The target is a bacterial 8-oxo-dGTP diphosphatase.

Target sequence: MIDVTCAVIVQDSKVFICRRNPEKSLGGFWEFPGGKVEAGESYRECLARELKEELGMEVVVKQHILSVEHEYSDISVKLIAFECDVLTFHGPMNDHDLCDWRSVEDLHKLKLAPADIPIVEALSDRLLLG

Starting binder sequence: QSKNKLYLTEVELEDEKGGFRVAAKTKSPPTVRLVRNGDGPLYIYFRYLDKNGELAYISREIPSDATILSVRTTRLQ

This is the structural model for those sequences.
């Protein structure tokens, strides 16, 4: 099982979402940005590091939202999602060719990475319920 | 005495090739849903609360023409 962190960033009722470079694994799929946890770091340290490396983004990592264990044919991934606030965002984007701010309703229309789909459902429940 | 409750959920499904089963073990009774990713693969979700009371999911890809026949959850010791 591989532990992966990701960020849920909401501003003005829109959610930050990124599309993977077409030439990479899962190219063209949309995902919440983040990355694989390395030895010796916490989930929160991992997420802050990955956002800076991938997007030139500095964040405040806030509360844990949920986890997803997704079973691929050969390996399972545990995706750990945290709410984040953006402090700065300068780029460059190293692993994504597009980033966008989308309403939760529009996220359902995207081709999402499989492990990220439950995050959108959870956001729908929370935003629709209040 | 068990401090770690564990539940086994078994889902019977059917596709064009016949019946098959998917199972998951969770810390609380899950809800089970099928979710399609656009016009792509079909996934089965087990949505539950973990040991800390936080939202958790187990998901697996299943055949795209599959339908649920039954869902049964049993508490393990």

All structures here are computer models, and every effect on binding is predicted from them rather than measured.

## Design 1: Lys27Glu/Asn37Asp

It would seem that Lys27Glu/Asn37Asp leaves predicted affinity for the target higher. Binder position 27, in a loop, makes no lasting contact in either form. On strand 3, the binder's Asp37 still rests against target Ile117 but lacks the asparagine's hydrogen bond to the backbone of target Leu112. Meanwhile, binder Tyr57 gains contact with target Leu66 and a hydrogen bond to target Glu121. Neither substitution can be credited alone, and both pass into the incumbent, the best design so far.

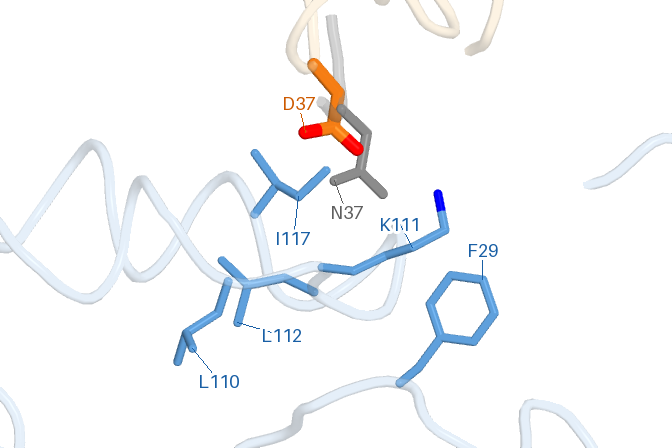
Asn37Asp, with the old side chain in gray, the new one in orange, and target residues including Lys111, Leu112 and Ile117 in blue. Here and below, any dashes link polar atoms that lie close in one sampled model; the discussion ignores those that don't recur across predictions.

## Design 2: Arg33Ser/Arg36Lys

If you make Arg33Ser/Arg36Lys in this binder, predicted binding stays put. Serine gives up the salt bridge between binder Arg33 and target Glu121, while binder position 36 remains out of contact. The bridge may be worth little, as is common for charge pairs that compete with water. The incumbent stands.

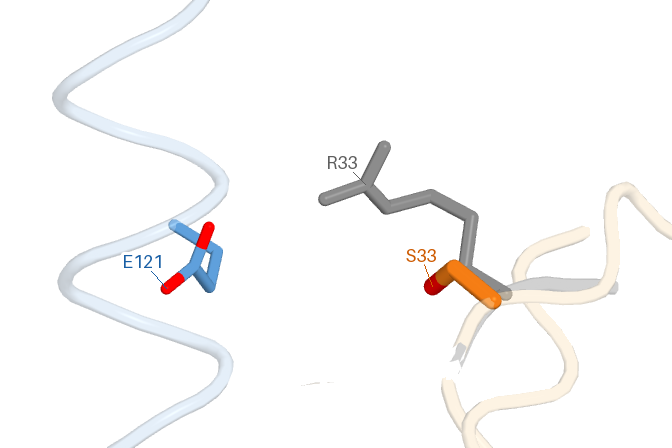
Arg33Ser beside target Glu121.

## Design 3: Tyr57Gln

Probably, Tyr57Gln leaves the binder holding the target far less tightly in the model. On binder strand 5, glutamine keeps the backbone hydrogen bonds to target Ser67 and Glu69 and still meets target Pro118. It loses the ring's contacts with target Leu66 and Val68 and the hydrogen bond to target Glu121. In this background, a flexible amide appears to be poor cover for a largely nonpolar patch, and tyrosine stays.

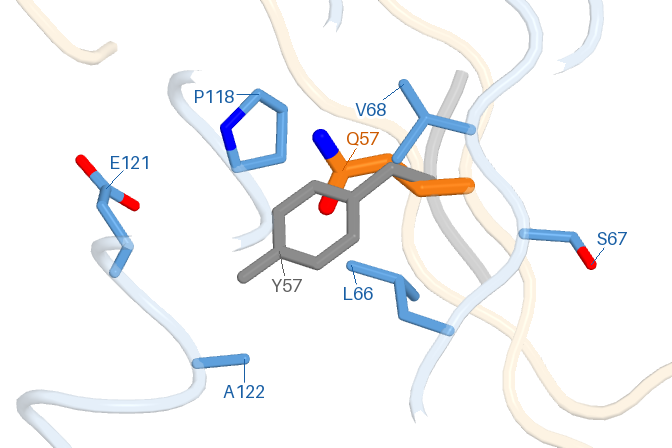
Tyr57Gln with target Leu66, Val68, Pro118 and Glu121.

## Design 4: Lys5His

Lys5His would seem to leave computed affinity where it was. The binder's loop lysine only grazes target Glu69, and histidine makes no persistent contact, so there is presumably little to lose. The incumbent is unchanged.

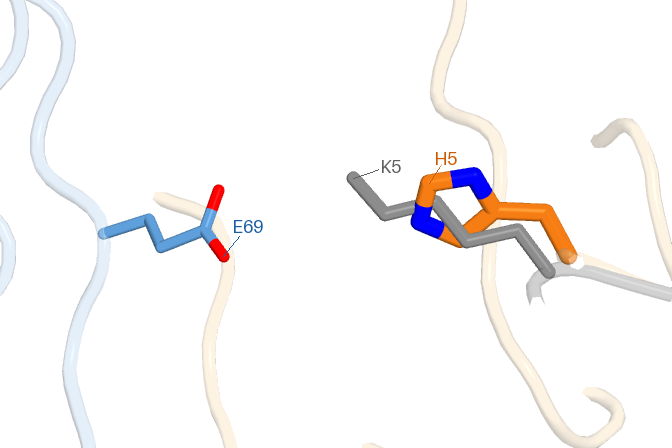
Lys5His near target Glu69.

## Design 5: Asp37Asn/Tyr45Leu

Make Asp37Asn/Tyr45Leu, and predicted binding goes up sharply. The binder's restored Asn37 donates a hydrogen bond to the backbone of target Leu112, something a charged aspartate cannot do, and lies against target Lys111 and Ile117. On strand 4, binder Leu45 meets target Pro118 and Glu121 as tyrosine did, and binder Val35 now reaches target Ile117 and Glu121. The smaller leucine may let the sheet settle closer to the target helix, although the two effects are not separated. This design becomes the incumbent.

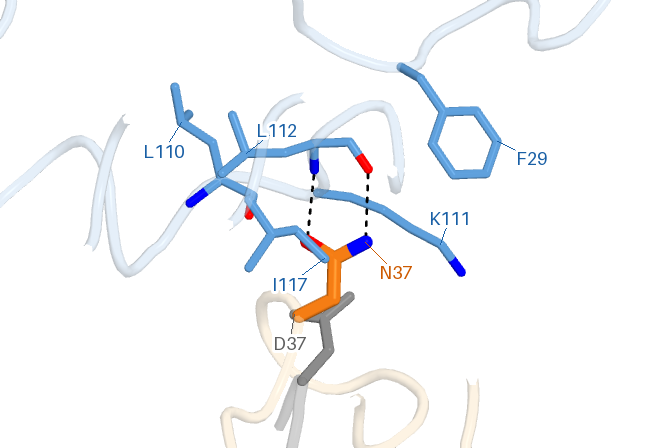
Asp37Asn with target Lys111, Leu112 and Ile117.

## Design 6: Gly19Ser/Leu45Tyr

Gly19Ser/Leu45Tyr probably leaves the modelled binder attached much less tightly. Binder position 19 stays clear of the target. Binder Tyr45 touches target Ile117 and Pro118, but binder Val35 loses its hold on the helix and binder Tyr57 parts from target Ala122. This would fit a bulky ring propping the surfaces apart, though the glycine substitution may contribute. Neither is kept.

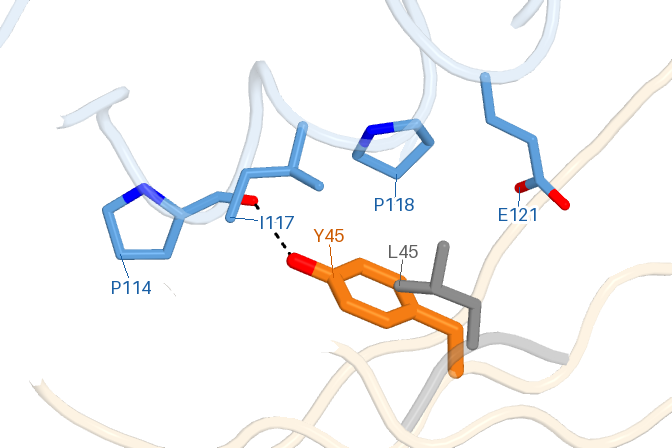
Leu45Tyr with target Pro114, Ile117, Pro118 and Glu121.

## Design 7: Gly38Tyr/Tyr57Ser

It would seem that Gly38Tyr/Tyr57Ser leaves predicted affinity about the same. Binder Ser57 preserves the backbone pairing but gives up contact with target Val68, Pro118 and Ala122, while the binder's new loop residue Tyr38 leans on target Lys111. A gain may offset a loss, or the ring at 57 may matter less in this background. The incumbent remains.

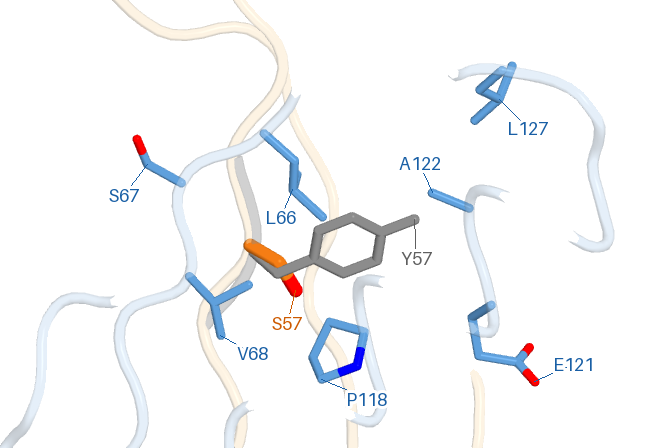
Tyr57Ser with target Val68, Pro118 and Ala122.

## Design 8: Arg33Tyr/Tyr57Leu

If you make Arg33Tyr/Tyr57Leu, computed binding goes down. Binder Tyr33 touches target Glu121 but cannot reproduce arginine's salt bridges to that residue and target Asp125. Binder Leu57 keeps target Pro118 and picks up Leu66, while losing Val68 and Ala122. Either substitution could account for the decline, and both are dropped.

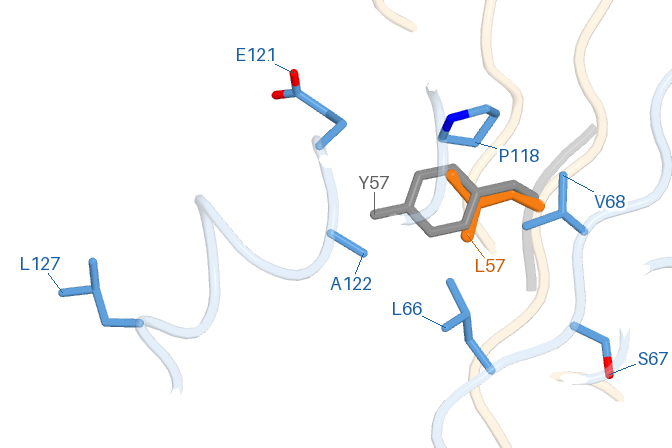
Tyr57Leu with target Leu66, Val68, Pro118 and Ala122.

## Design 9: Tyr57Ile/Ser59Gln

Probably, Tyr57Ile/Ser59Gln leaves the binder with a looser predicted hold. Binder Ile57 covers target Leu66, Val68 and Pro118 but misses Ala122. Binder Gln59 keeps a hydrogen bond to target His70 and adds one to the backbone of target Pro114. However, binder Val35, Asn37 and Leu45 each give up some packing, so the new contacts may come at the expense of the wider fit. The incumbent holds.

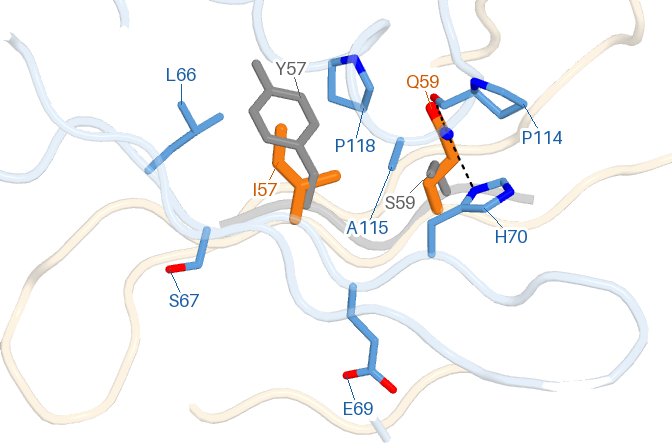
Tyr57Ile/Ser59Gln with target Leu66, His70, Pro114 and Pro118.

## Design 10: Ser59Tyr

Ser59Tyr would seem to leave predicted affinity far lower. In the incumbent, binder Ser59 pairs with the backbone of target Glu69 and hydrogen-bonds to target His70. The tyrosine variant cannot be placed reliably on the target, so its contacts are unknown. Crowding by the large ring is plausible but remains a guess. Serine is retained.

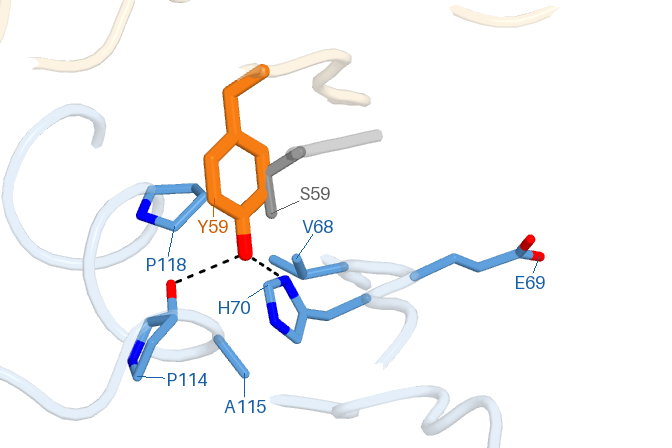
Ser59Tyr with target Glu69, His70, Pro114 and Pro118.

## Design 11: Leu45Tyr/Glu54Tyr

With Leu45Tyr/Glu54Tyr in this binder, modelled binding goes down steeply. Binder Tyr54 stays against target His64 without the glutamate's hydrogen bond. Binder Tyr45 keeps leucine's partners, yet binder Val35 separates from target Glu121 and binder Tyr57 from target Ala122. These losses echo design 6, though the missing hydrogen bond may also count. The incumbent stays.

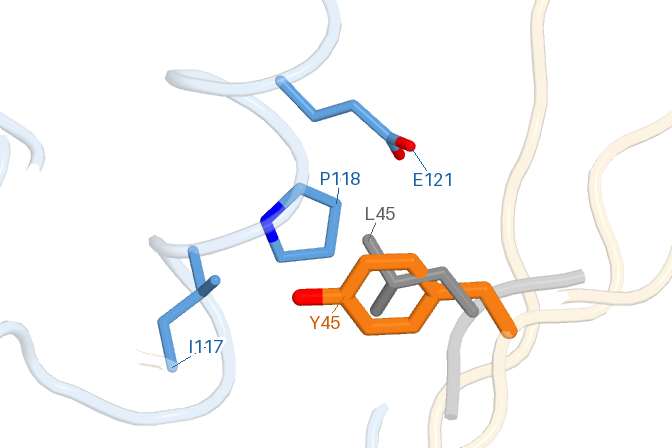
Leu45Tyr with target Ile117, Pro118 and Glu121.

## Design 12: Pro41Lys

Pro41Lys probably leaves the binder bound more tightly in the model. Neither residue at this strand 4 position makes lasting contact with the target. The difference appears in the adjoining loop, where binder Gly38 gains a backbone hydrogen bond with target Leu110 and binder Asp39 settles against target Lys111. Proline restricts backbone geometry, so its removal may free the loop to approach. Lys41 is carried forward in the new incumbent.

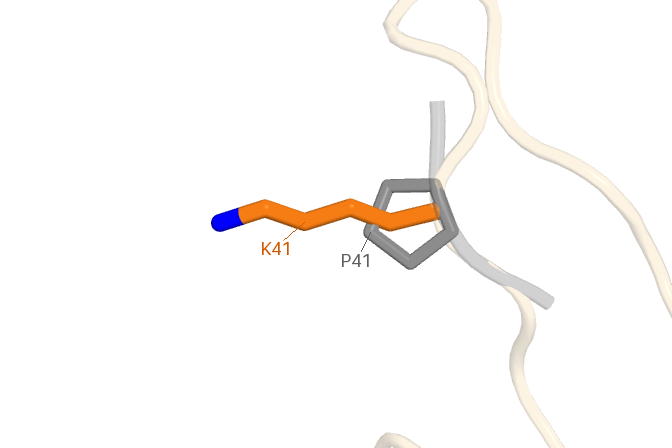
Pro41Lys, with no target residue near enough to be drawn.

## Design 13: Arg60Gln

It would seem that Arg60Gln leaves computed affinity where it was. The salt bridge from binder Arg60 to target Glu71 gives way to a hydrogen bond, suggesting that a neutral polar partner serves about as well here. The incumbent keeps arginine.

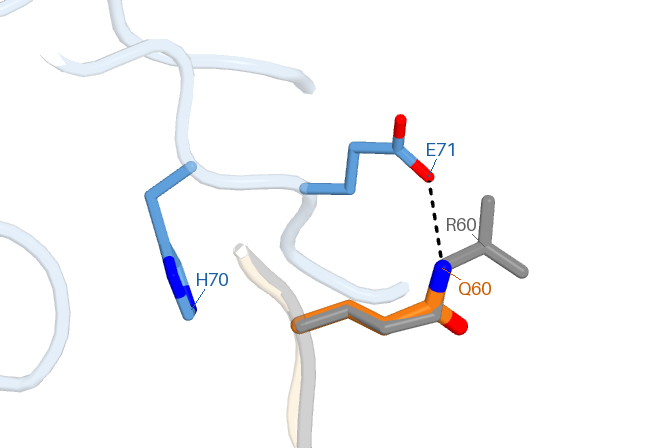
Arg60Gln beside target His70 and Glu71.

## Design 14: Tyr43Trp/Arg60His

If you make Tyr43Trp/Arg60His, predicted binding goes down markedly. Binder Trp43 meets target His70, Pro114 and Ile117, just as tyrosine does. Binder His60, however, loses target Glu71, and binder Ser59 loses backbone hydrogen bonding with target His70 and Glu71. The end of the paired strand appears to fray, whether from the larger ring, the shorter histidine or both. Neither is adopted.

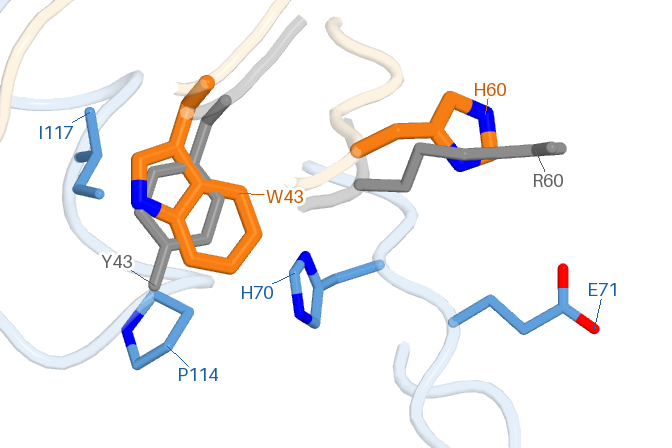
Tyr43Trp/Arg60His with target His70, Glu71, Pro114 and Ile117.

## Design 15: Tyr43Phe/Arg47Lys

Probably, Tyr43Phe/Arg47Lys leaves the modelled binder holding on just as tightly. Binder Phe43 retains the ring contacts with target His70, Pro114 and Ile117, and binder Lys47 retains the salt bridge to target Asp125. The tyrosine hydroxyl and the exact form of the positive charge both look dispensable. The incumbent is unchanged.

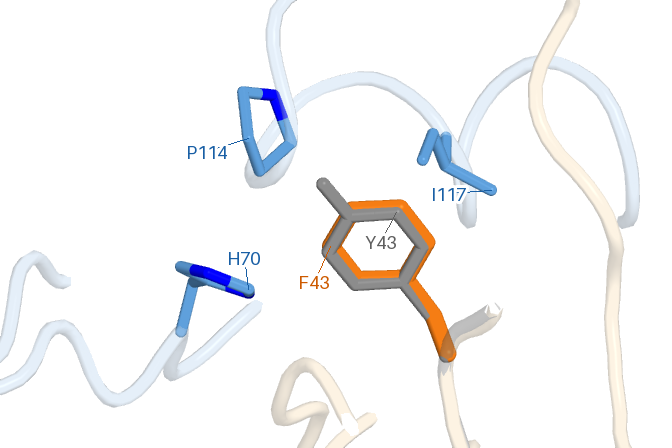
Tyr43Phe with target His70, Pro114 and Ile117.

## Design 16: Pro29Glu/Leu45Tyr

Pro29Glu/Leu45Tyr would seem to leave expected affinity much lower. Binder loop position 29 is out of contact before and after. Binder Tyr45 touches target Glu121 but loses Pro118, and again binder Val35 leaves target Glu121 and binder Tyr57 leaves target Ala122. Leu45Tyr is never tested alone, but similar losses alongside three different substitutions suggest that the ring fits poorly. The incumbent stands.

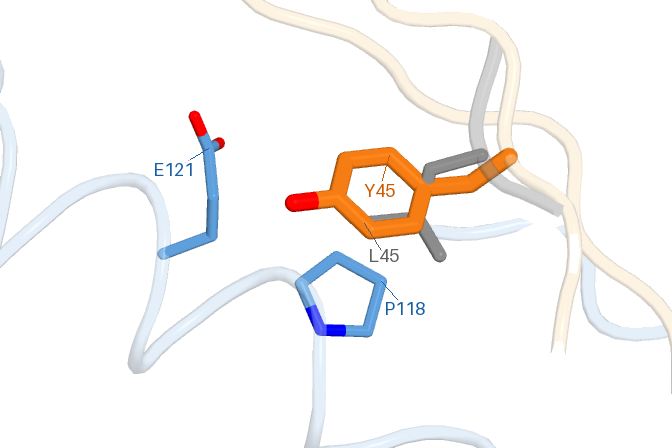
Leu45Tyr with target Pro118 and Glu121.

## Design 17: Arg47Ala/Ile58Lys

Make Arg47Ala/Ile58Lys, and computed binding stays put. Binder Ala47 forfeits the salt bridge to target Asp125, while binder Lys58 lies along target Glu69, which isoleucine only brushes. Either the bridge contributes little or the new contact makes up for it. Neither substitution is carried forward.

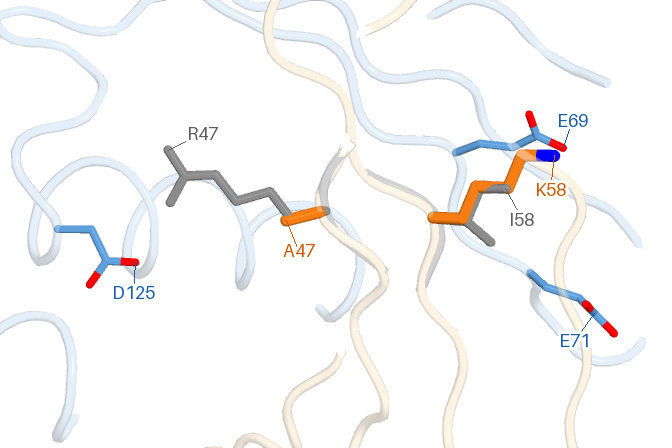
Arg47Ala/Ile58Lys with target Glu69, Glu71 and Asp125.

## Design 18: Ser59Ile/Arg60Lys

Ser59Ile/Arg60Lys probably leaves predicted binding just as tight. Binder Ile59 trades serine's side-chain hydrogen bond to target His70, and its backbone pairing with target Glu71, for packing against target His70, Pro114, Ile117 and Pro118. Binder Lys60 does not maintain the salt bridge to target Glu71. Added nonpolar contact may balance the polar losses, and the incumbent remains.

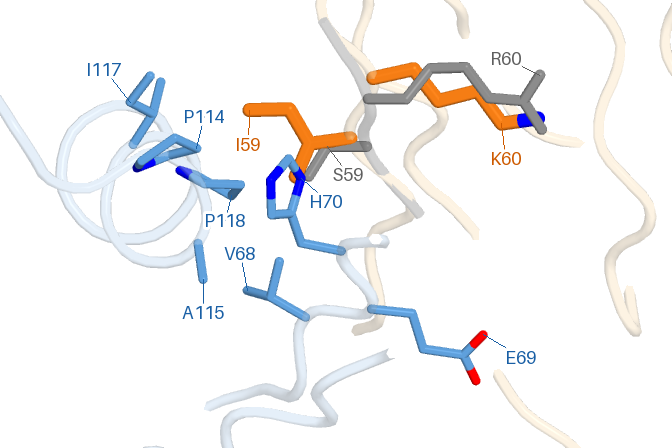
Ser59Ile/Arg60Lys with target His70, Pro114, Ile117 and Pro118.

## Design 19: Asn37Tyr/Ser59Thr

It would seem that Asn37Tyr/Ser59Thr leaves predicted affinity lower. Binder Tyr37 reaches widely, hydrogen-bonding to target His108 and Glu121, but loses the bond to the backbone of target Leu112. Binder Thr59 preserves most of serine's interactions. Elsewhere, binder Val35 parts from target Ile117 and binder Tyr57 from target Ala122. Extra bulk at either site may disturb the surrounding fit, and the pair is set aside.

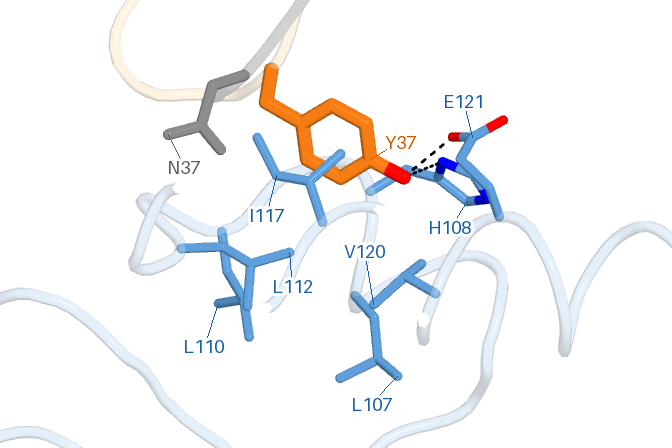
Asn37Tyr with target His108, Leu112, Ile117, Val120 and Glu121.

## What the predictions favor

The best design overall is design 12, which differs from the start by Lys27Glu/Pro41Lys/Tyr45Leu. It is predicted to bind far better than the start, and its interface is modelled with confidence.

Final binder sequence: QSKNKLYLTEVELEDEKGGFRVAAKTESPPTVRLVRNGDGKLYILFRYLDKNGELAYISREIPSDATILSVRTTRLQ

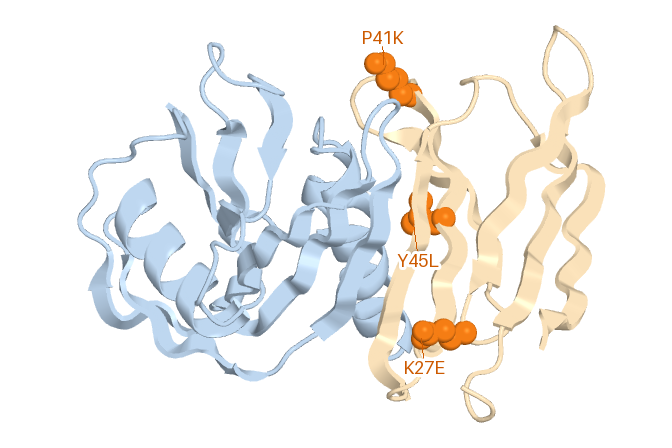
The final complex, with the target in pale blue, the binder in pale orange and the side chains that differ from the start as orange spheres.

The predictions favor a binder that extends the target's sheet and lies close against the neighboring helix. Binder Leu55, Tyr57 and Ser59 pair through their backbones with target Ser67, Glu69 and Glu71. Tyrosine is the best-supported choice at binder position 57, where it covers target Val68, Pro118 and Ala122, although serine is tolerated alongside Gly38Tyr. Binder position 59 suits serine, or isoleucine in the one combination tried.

Facing the helix, the favored binder has a compact leucine at 45 and tyrosine or phenylalanine at 43, with Val35 able to reach target Ile117 and Glu121. Its Asn37 bonds to the backbone of target Leu112, and lysine in place of proline at 41 appears to help its loop meet target Leu110 and Lys111. The salt bridges from binder positions 33, 47 and 60 look individually negotiable.

The binder substitutions to avoid, by prediction, are tyrosine at 45 or 59, glutamine at 57, and the combination Tyr43Trp/Arg60His. A larger side chain that gains contacts of its own is not favored when its neighbors lose their packing or the paired strand comes loose without enough in return.